# Redesigning a minibinder for a HIT family protein

The target is a bacterial HIT (histidine triad) family protein from the Terrabacteria group, and its sequence may cover just one domain. The binding site is a patch of strands bordered by loops, and the binder is a helical miniprotein of 73 residues.

Target sequence: MARMARMSPDNPYLVAELETGYAVLGDNQHIPGYTIFLSKTCAPELHELPPAVRSRFLEEMALVAEATFRACAPRKLNYELLGNSVSHLHWHLFPRYADDPNPTWPVWNNEAWMNAPKLTAIDPGELAAMRDRIRAALEALRQA

Starting binder: SEEEEEEEEFVEEMREKGEELFEKIKNSDNPSKEYDEAFQEGHREMEEYIEEHGESKPVLNAFLNVFLRLIPL

Computed backbone of the complex, before any changes:
């Protein structure tokens, strides 16, 4: 008898809170496992972070990226720090699968992904399962 | 309960701020500034809530739903 409202406290997009950022699933899962590492610090450029924060942010991004790779088993992971629309630091982590129609081009050339409805074309149960797989991989990495 | 009512009020206020932010960004010539100002204020308010009332998944979720919805390129 679980209701969607009662399941809202466990955000299906939130993979984990880290020291310097939030690891979250992107709101467009036409590419399964698309993950964002959203900085807690407002800065428009990586080099504007205080050095200790920047070092930790990069380390944590790499951990999130490795967790995403393990959970998704893609052919390749793309790491993108762009910020052209809103400059608040956030990493895009795109799993690139074997069936990718444009495998040598950025995701932004993929019409199906670009035109997919935001907030998901994926079943809520599948979304939570993807989050949980990445979360479990991240926890394993943090304990090593 | 009274604690649940305070939590729900924070969540609703954050949601309302998120709708205002969404509209501001759509019409802004500086969406980065609007995003960052809202992020700093919202994050500070959430941290103050947590310091006073303890951890709250609904509060964290409300904050993140605002900024996830606006996924910057």
């Amino acid at each position: 008898m679980a209701r969607m409202a009662r399941m809202s406290p466990d955000n299906p997009y939130l993979v984990a809170e880290l020291e310097t950022g939030y690891a979250v699933l992107g709101d467009n899962q036409h590419i399964p496992g698309y993950t964002i590492f959203l900085s807690k610090t407002c800065a428009p450029e990586l080099h504007e972070l205080p050095p200790a924060v920047r070092s930790r942010f990069l380390e944590e991004m790499a951990l999130v990226a490795e967790a995403t790779f393990r959970a998704c088993a893609p052919r390749k992971l793309n790491y993108e720090l762009l910020g052209n629309s809103v400059s608040h630091l956030h990493w895009h982590l795109f799993p690139r699968y074997a069936d990718d129609p444009n495998p040598t081009w950025p995701v932004w050339n993929n019409e199906a992904w670009m035109n997919a409805p935001k907030l998901t074309a994926i079943d809520p149960g599948e979304l939570a399962a993807m989050r949980d797989r990445i979360r479990a991989a991240l926890e394993a990495l943090r304990q090593a | 309960s009274e604690e649940e009512e305070e939590e729900e009020e924070f969540v609703e206020e954050m949601r309302e701020k998120g709708e205002e932010l969404f509209e501001k960004i759509k019409n802004s010539d500086n969406p980065s500034k609007e995003y960052d100002e809202a992020f700093q204020e919202g994050h500070r308010e959430m941290e103050e809530y947590i310091e006073e009332h303890g951890e709250s998944k609904p509060v964290l979720n409300a904050f993140l739903n605002v900024f996830l919805r606006l996924i910057p390129l």

At the start, the binder's second helix lies against the target's Tyr22, the stretch from Leu38 to Cys42, and the loop from Val86 to His88. Its third helix covers the target's Leu14, Tyr22 and Val24. Each trial makes one or two swaps in the template, meaning the best design so far, and is compared with it.

All structures and outcomes here come from computer prediction, so real binding may differ.

## Trial 1: Tyr35 to Asn and Leu60 to Trp

Swapping Tyr35 to Asn and Leu60 to Trp is a large predicted loss for binding. In the template, the binder's Tyr35 (second helix) rests on the target's Val86 and His88, while its Leu60 (third helix) rests on Leu14 and Tyr22. The variant cannot be placed on the target with confidence. Asn may cover too little surface and Trp may need too much room, but the effects cannot be separated.

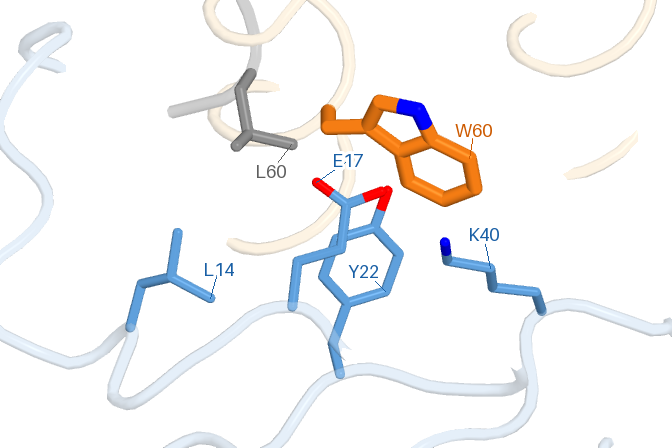
Leu60 to Trp near the target's Leu14, Glu17 and Tyr22, with the old side chain in gray, the new one in orange and target residues in blue. These views use one predicted model apiece and draw its polar contacts as dashes; the text follows the consensus of the predictions, so the two can differ.

## Trial 2: Arg15 to Glu

The Arg15 to Glu variant is modelled as a stronger binder than the template. Arg15, on the binder's first helix, has no lasting contact with the target, whereas Glu forms a salt bridge with the target's Arg6. Replacing a positive charge with a negative one plausibly suits that neighbor. This variant becomes the template.

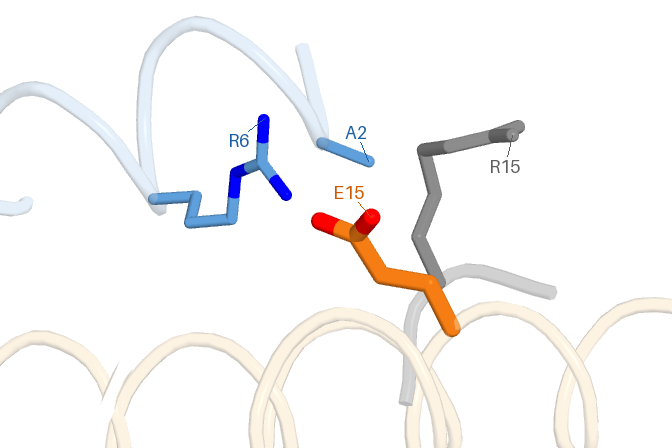
Arg15 to Glu, with the target's Ala2 and Arg6.

## Trial 3: Glu15 to Asn and Lys57 to Trp

With Glu15 to Asn and Lys57 to Trp, the target is expected to be bound about as well as before. Asn15 gives up the salt bridge to the target's Arg6, though the binder's Glu55 forms one instead. On the third helix, Lys57 only grazes the target's Pro9, while Trp lies against Met7, Ser8 and Leu14. Gains and losses may cancel, or neither may matter much. The template stays.

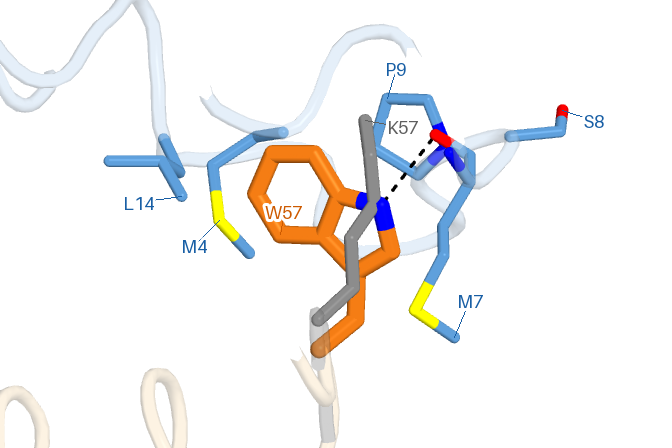
Lys57 to Trp, with the target's Met7, Ser8, Pro9 and Leu14.

## Trial 4: Leu64 to Arg

The Leu64 to Arg variant performs far worse than the template in the prediction. The binder's Leu64 sits in the middle of the third helix, against the target's Leu14 and Tyr22. With Arg there, no reliable pose emerges, probably because a long, charged side chain fits poorly on this hydrophobic patch.

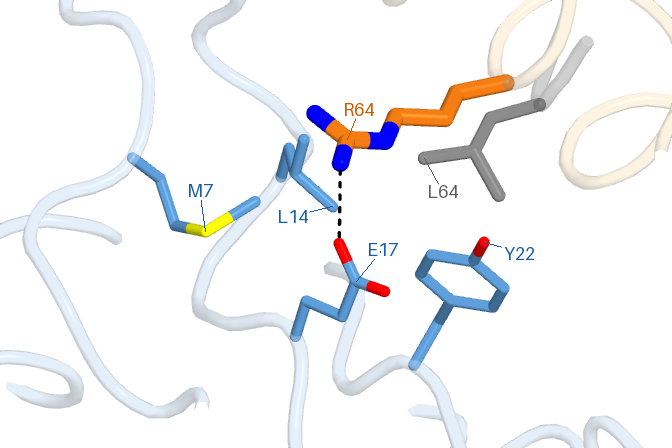
Leu64 to Arg, with the target's Leu14, Glu17 and Tyr22.

## Trial 5: Asp36 to Tyr

The Asp36 to Tyr variant's affinity is estimated to be far lower than the template's. From the binder's second helix, Asp36 touches the target's Cys42 and hydrogen bonds to His88. The variant's placement is uncertain, but a bulky ring seems unlikely to reproduce the bond made by a short carboxylate.

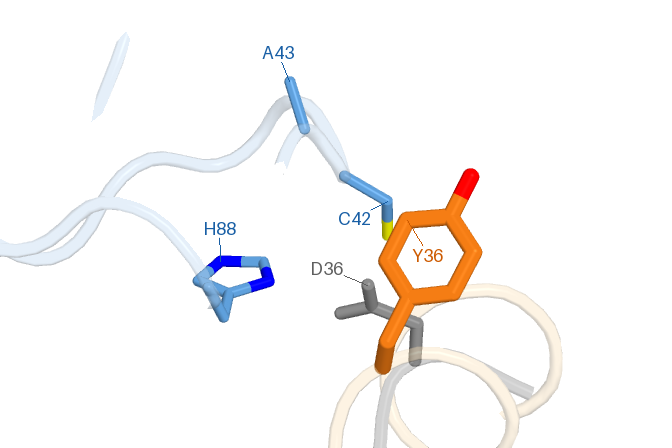
Asp36 to Tyr, with the target's Cys42, Ala43 and His88.

## Trial 6: Phe39 to Tyr

Phe39 to Tyr is a computed loss for binding. Both rings, on the binder's second helix, lie against the target's Lys40, Cys42 and His88, and Tyr adds a hydrogen bond to the backbone of Ser39. However, the binder's Asp36 loses its bond to His88, and its Leu68 loses touch with the target's Leu38. Making room for the hydroxyl appears to cost more than the new bond returns.

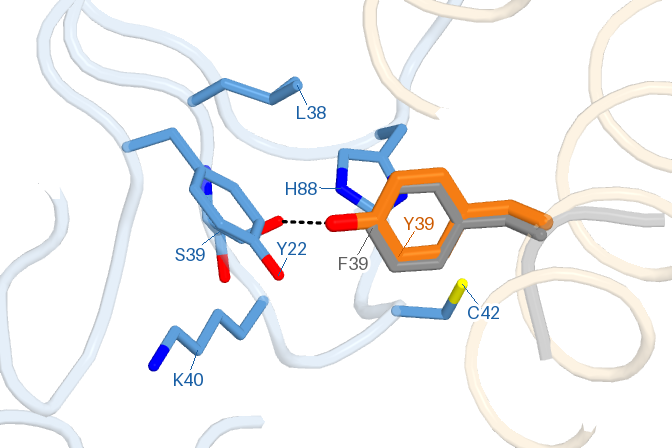
Phe39 to Tyr, with the target's Leu38, Ser39, Lys40, Cys42 and His88.

## Trial 7: Glu15 to Asp and Leu60 to Phe

The variant with Glu15 to Asp and Leu60 to Phe is predicted to be a much weaker binder than the template. The shorter Asp15 does not keep the salt bridge with the target's Arg6. Phe60 reaches the target's Leu14 and Glu17 as well as Tyr22, and the binder's Phe63 and Ile71 gain contacts with Tyr22 and Leu38, respectively. These contacts do not explain so large a drop, and neither swap can be singled out.

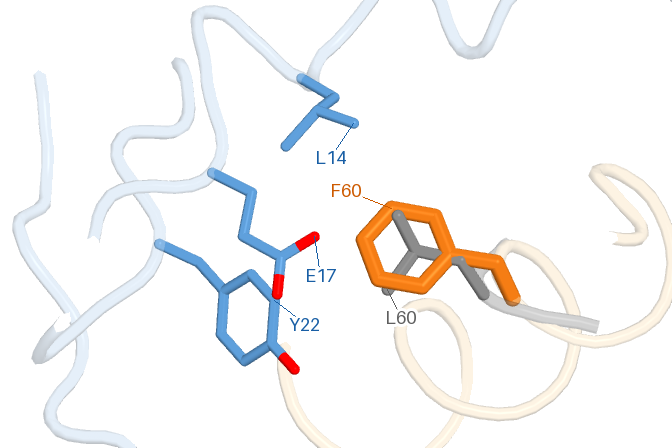
Leu60 to Phe, with the target's Leu14, Glu17 and Tyr22.

## Trial 8: Asp36 to Pro

Following Asp36 to Pro, the target is expected to be bound far less well than by the template. The variant has no dependable pose. Pro cannot make Asp's hydrogen bond to the target's His88, and it may also distort the binder's second helix. Since Tyr fares similarly here, the missing carboxylate is a plausible common cause.

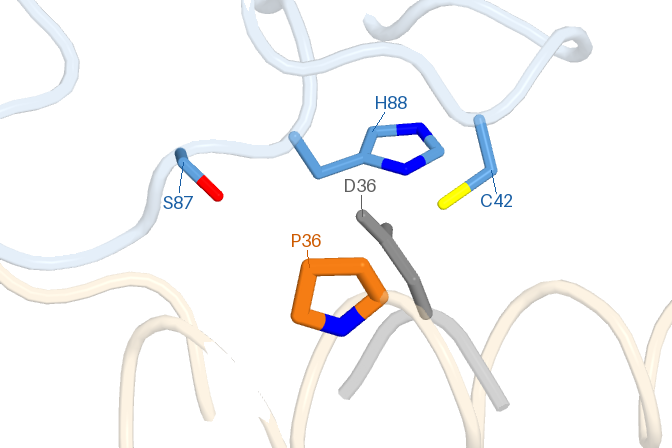
Asp36 to Pro, with the target's Cys42, Ser87 and His88.

## Trial 9: Leu64 to Phe and Leu73 to Tyr

With Leu64 to Phe and Leu73 to Tyr, the modelled binder performs far worse than the template. Phe64 keeps the target's Leu14 and Tyr22 and adds Val24, but the binder's Leu60 comes off Tyr22 and its Leu68 off Leu38. The binder's Glu47 also ends up near the like-charged target Glu17.

At the binder's tail, Tyr73 keeps Leu's contacts with the target's Trp108 and Trp113 but loses Met114 and Lys118. The ring at 64 may push its neighbors off the surface, though either swap could be responsible.

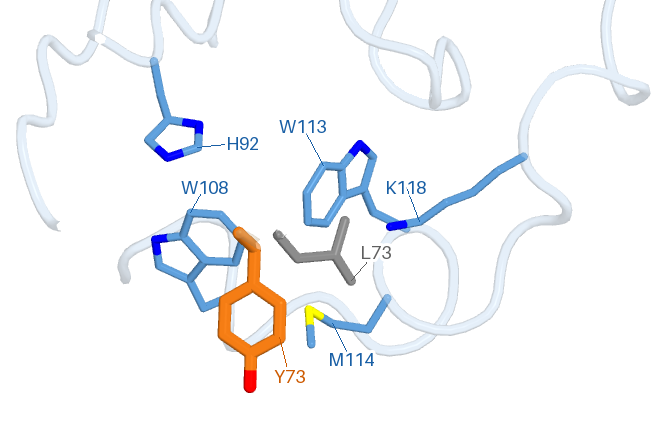
Leu73 to Tyr, with the target's Trp108, Trp113, Met114 and Lys118.

## Trial 10: Pro72 to Gln

The Pro72 to Gln variant's affinity is estimated to be far higher than the template's. At the end of the binder's third helix, Pro72 simply rests on the target's Ser85. Gln reaches Asp27 and Ile36 and hydrogen bonds to the Asp27 backbone, while its own backbone bonds to the target's Lys118. The binder's His43 also gains contact with Lys40, and its Leu73 leaves Trp108.

Gln's reach and amide group probably anchor this end of the helix in a way Pro cannot. This variant becomes the template.

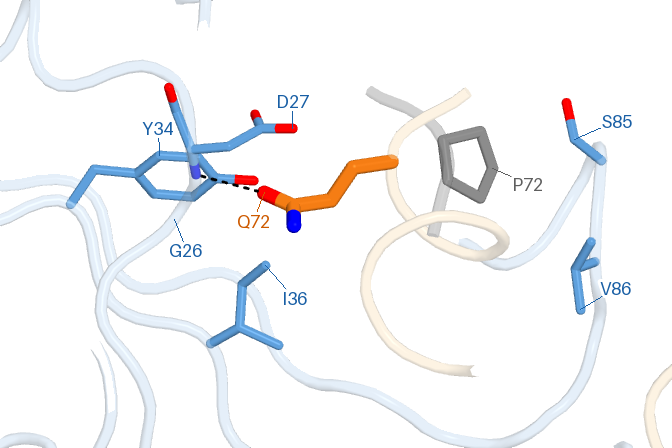
Pro72 to Gln, with the target's Asp27, Ile36, Ser85 and Val86.

## Trial 11: Ile50 to Arg and Leu73 to Asn

Together, Ile50 to Arg and Leu73 to Asn are a predicted gain for binding. Ile50, on the binder's second helix, makes no regular target contact, whereas Arg forms a salt bridge with the target's Glu17. Residue 73 only brushes the target's Lys118, as Leu or Asn, and the binder's His43 loses its contact with Lys40. The salt bridge is a tempting explanation, but neither swap is tested alone. Both enter the template.

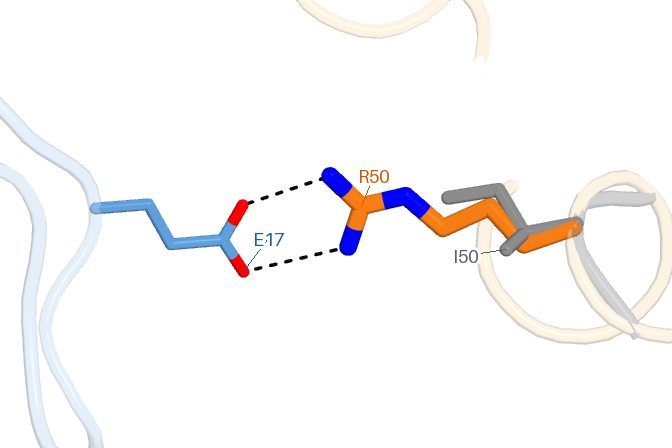
Ile50 to Arg, with the target's Glu17.

## Trial 12: Lys57 to Asp

The Lys57 to Asp variant is computed to bind on equal terms with the template. Asp sits more closely against the target's Pro9 than Lys does, while the binder's Leu60 loses contact with Leu14. Reversing the charge at this edge of the interface seems to matter little, and the template keeps Lys.

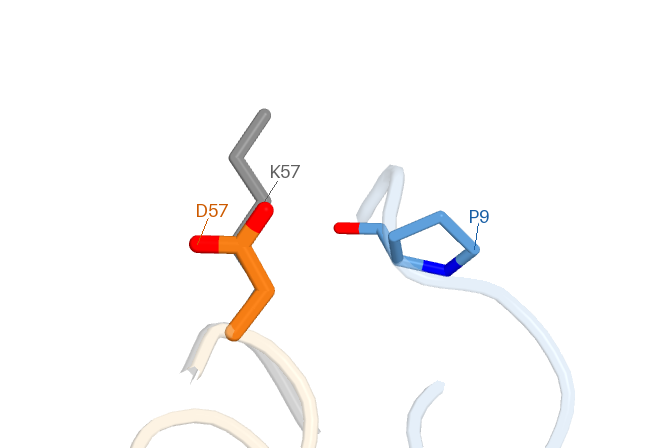
Lys57 to Asp, with the target's Pro9.

## Trial 13: Tyr35 to Phe and Lys57 to Asp

After Tyr35 to Phe and Lys57 to Asp, the target is expected to be bound about as well as by the template. Phe35 covers the target's Val86 and His88 just as Tyr does, suggesting the hydroxyl is dispensable. Asp57, like Lys, hardly reaches Pro9. The binder's Ile71 trades the target's Val86 for Leu38, and its Val11 meets Arg6. Neither swap is kept.

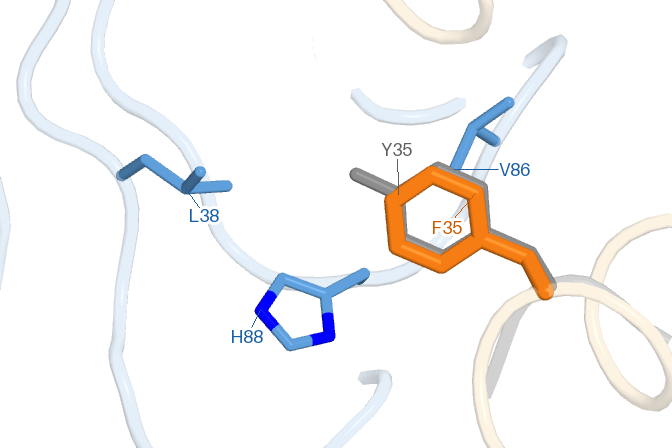
Tyr35 to Phe, with the target's Leu38, Val86 and His88.

## Trial 14: Tyr35 to Ala and Phe39 to Tyr

The variant with Tyr35 to Ala and Phe39 to Tyr performs far worse than the template in the model. Ala35 still touches the target's Val86 but no longer His88. Tyr39 keeps His88 and again bonds to the Ser39 backbone, but exchanges Lys40 and Cys42 for Leu38. The binder's Asp36 moves from Cys42 and the His88 side chain to bond with Ser87 and the His88 backbone, and its Phe63 leaves Tyr22.

Tyr39 alone gave a smaller predicted loss on an earlier template, so removing the ring at 35 probably adds to the cost.

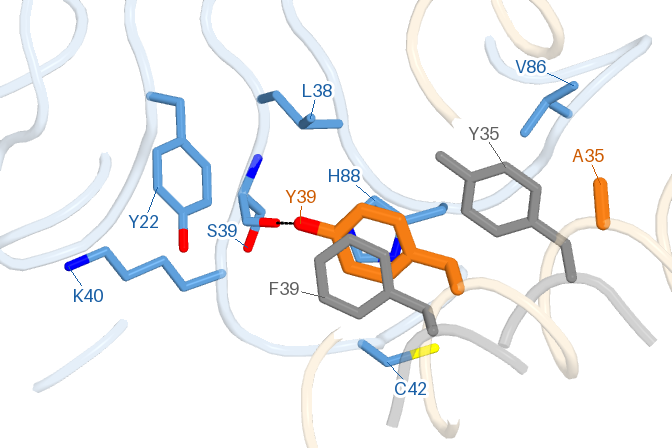
Phe39 to Tyr and Tyr35 to Ala, with the target's Leu38, Ser39, Val86 and His88.

## Trial 15: Glu51 to Ala

The Glu51 to Ala variant's affinity is estimated to be close to the template's. Neither residue at this position on the binder's second helix engages the target, which fits the result. The binder's Lys57 settles against the target's Pro9, to no evident benefit. The template is unchanged.

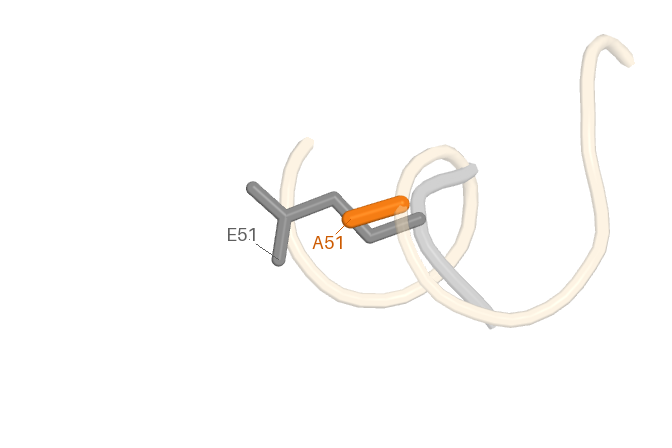
Glu51 to Ala, with no target residue near enough to be drawn.

## Trial 16: Val66 to Pro

Val66 to Pro is predicted to be neutral for binding. Neither side chain holds a contact with the target, although the binder's Ile71 now touches the target's Ile36 and its Gln72 gains a hydrogen bond to the Asp27 side chain. Pro usually strains a helix, so its tolerance within the third helix is surprising, and the contacts do not explain it. Val stays.

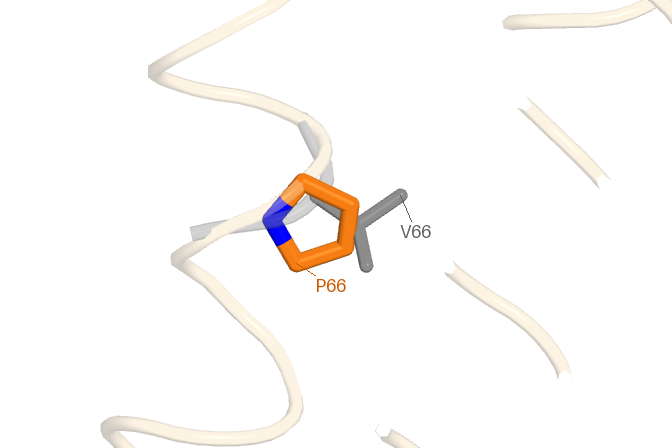
Val66 to Pro, with no target residue near enough to be drawn.

## Trial 17: Phe39 to Asp

The Phe39 to Asp variant is modelled as a much weaker binder than the template, and its pose shifts. Where Phe lies against the target's Lys40, Cys42 and His88, Asp touches Val86 and hydrogen bonds to Ser87. The binder's His43 moves onto Cys42 and His88, while its Ser32 loses its bonds to Ser87 and its Tyr35 leaves His88. The hydrophobic ring apparently holds the second helix in register.

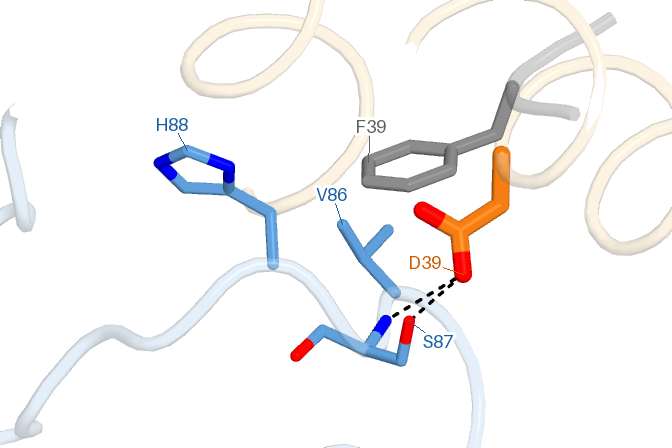
Phe39 to Asp, with the old binder laid onto the new pose and the target's Val86, Ser87 and His88 drawn.

## The final design

The best design is the one from trial 11, carrying Arg15 to Glu, Ile50 to Arg, Pro72 to Gln and Leu73 to Asn. It is predicted to bind far better than the starting binder, and its interface is modelled with confidence.

Final binder: SEEEEEEEEFVEEMEEKGEELFEKIKNSDNPSKEYDEAFQEGHREMEEYREEHGESKPVLNAFLNVFLRLIQN

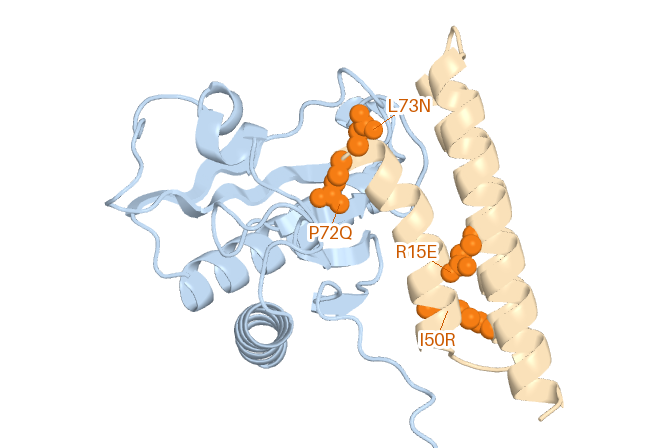
The whole final complex, with the target in pale blue, the binder in pale orange and the side chains that differ from the start as orange spheres.

## What this target wants from a binder

Around the target's His88, the predictions favor Phe at binder position 39, Asp at 36 and an aromatic ring, Tyr or Phe, at 35. The binder's Ser32 bonds to neighboring Ser87, though it is never varied. Over the target's Leu14 and Tyr22, they favor keeping Leu at 60 and 64.

Gln72, reaching the target's Asp27 backbone, gives the largest predicted gain. Arg50 opposite the target's Glu17 is also favored, at least alongside Asn73. Glu is preferred to Arg at 15, although its salt bridge to the target's Arg6 is not a steady feature of the final interface. Binder positions 51, 57 and 66 tolerate the swaps tried.

The predictions argue against Tyr or Asp at 39, Tyr or Pro at 36, and Arg at 64. Small residues at 35 and aromatic ones at 60 or 64 also look risky, though each is tested only alongside another swap.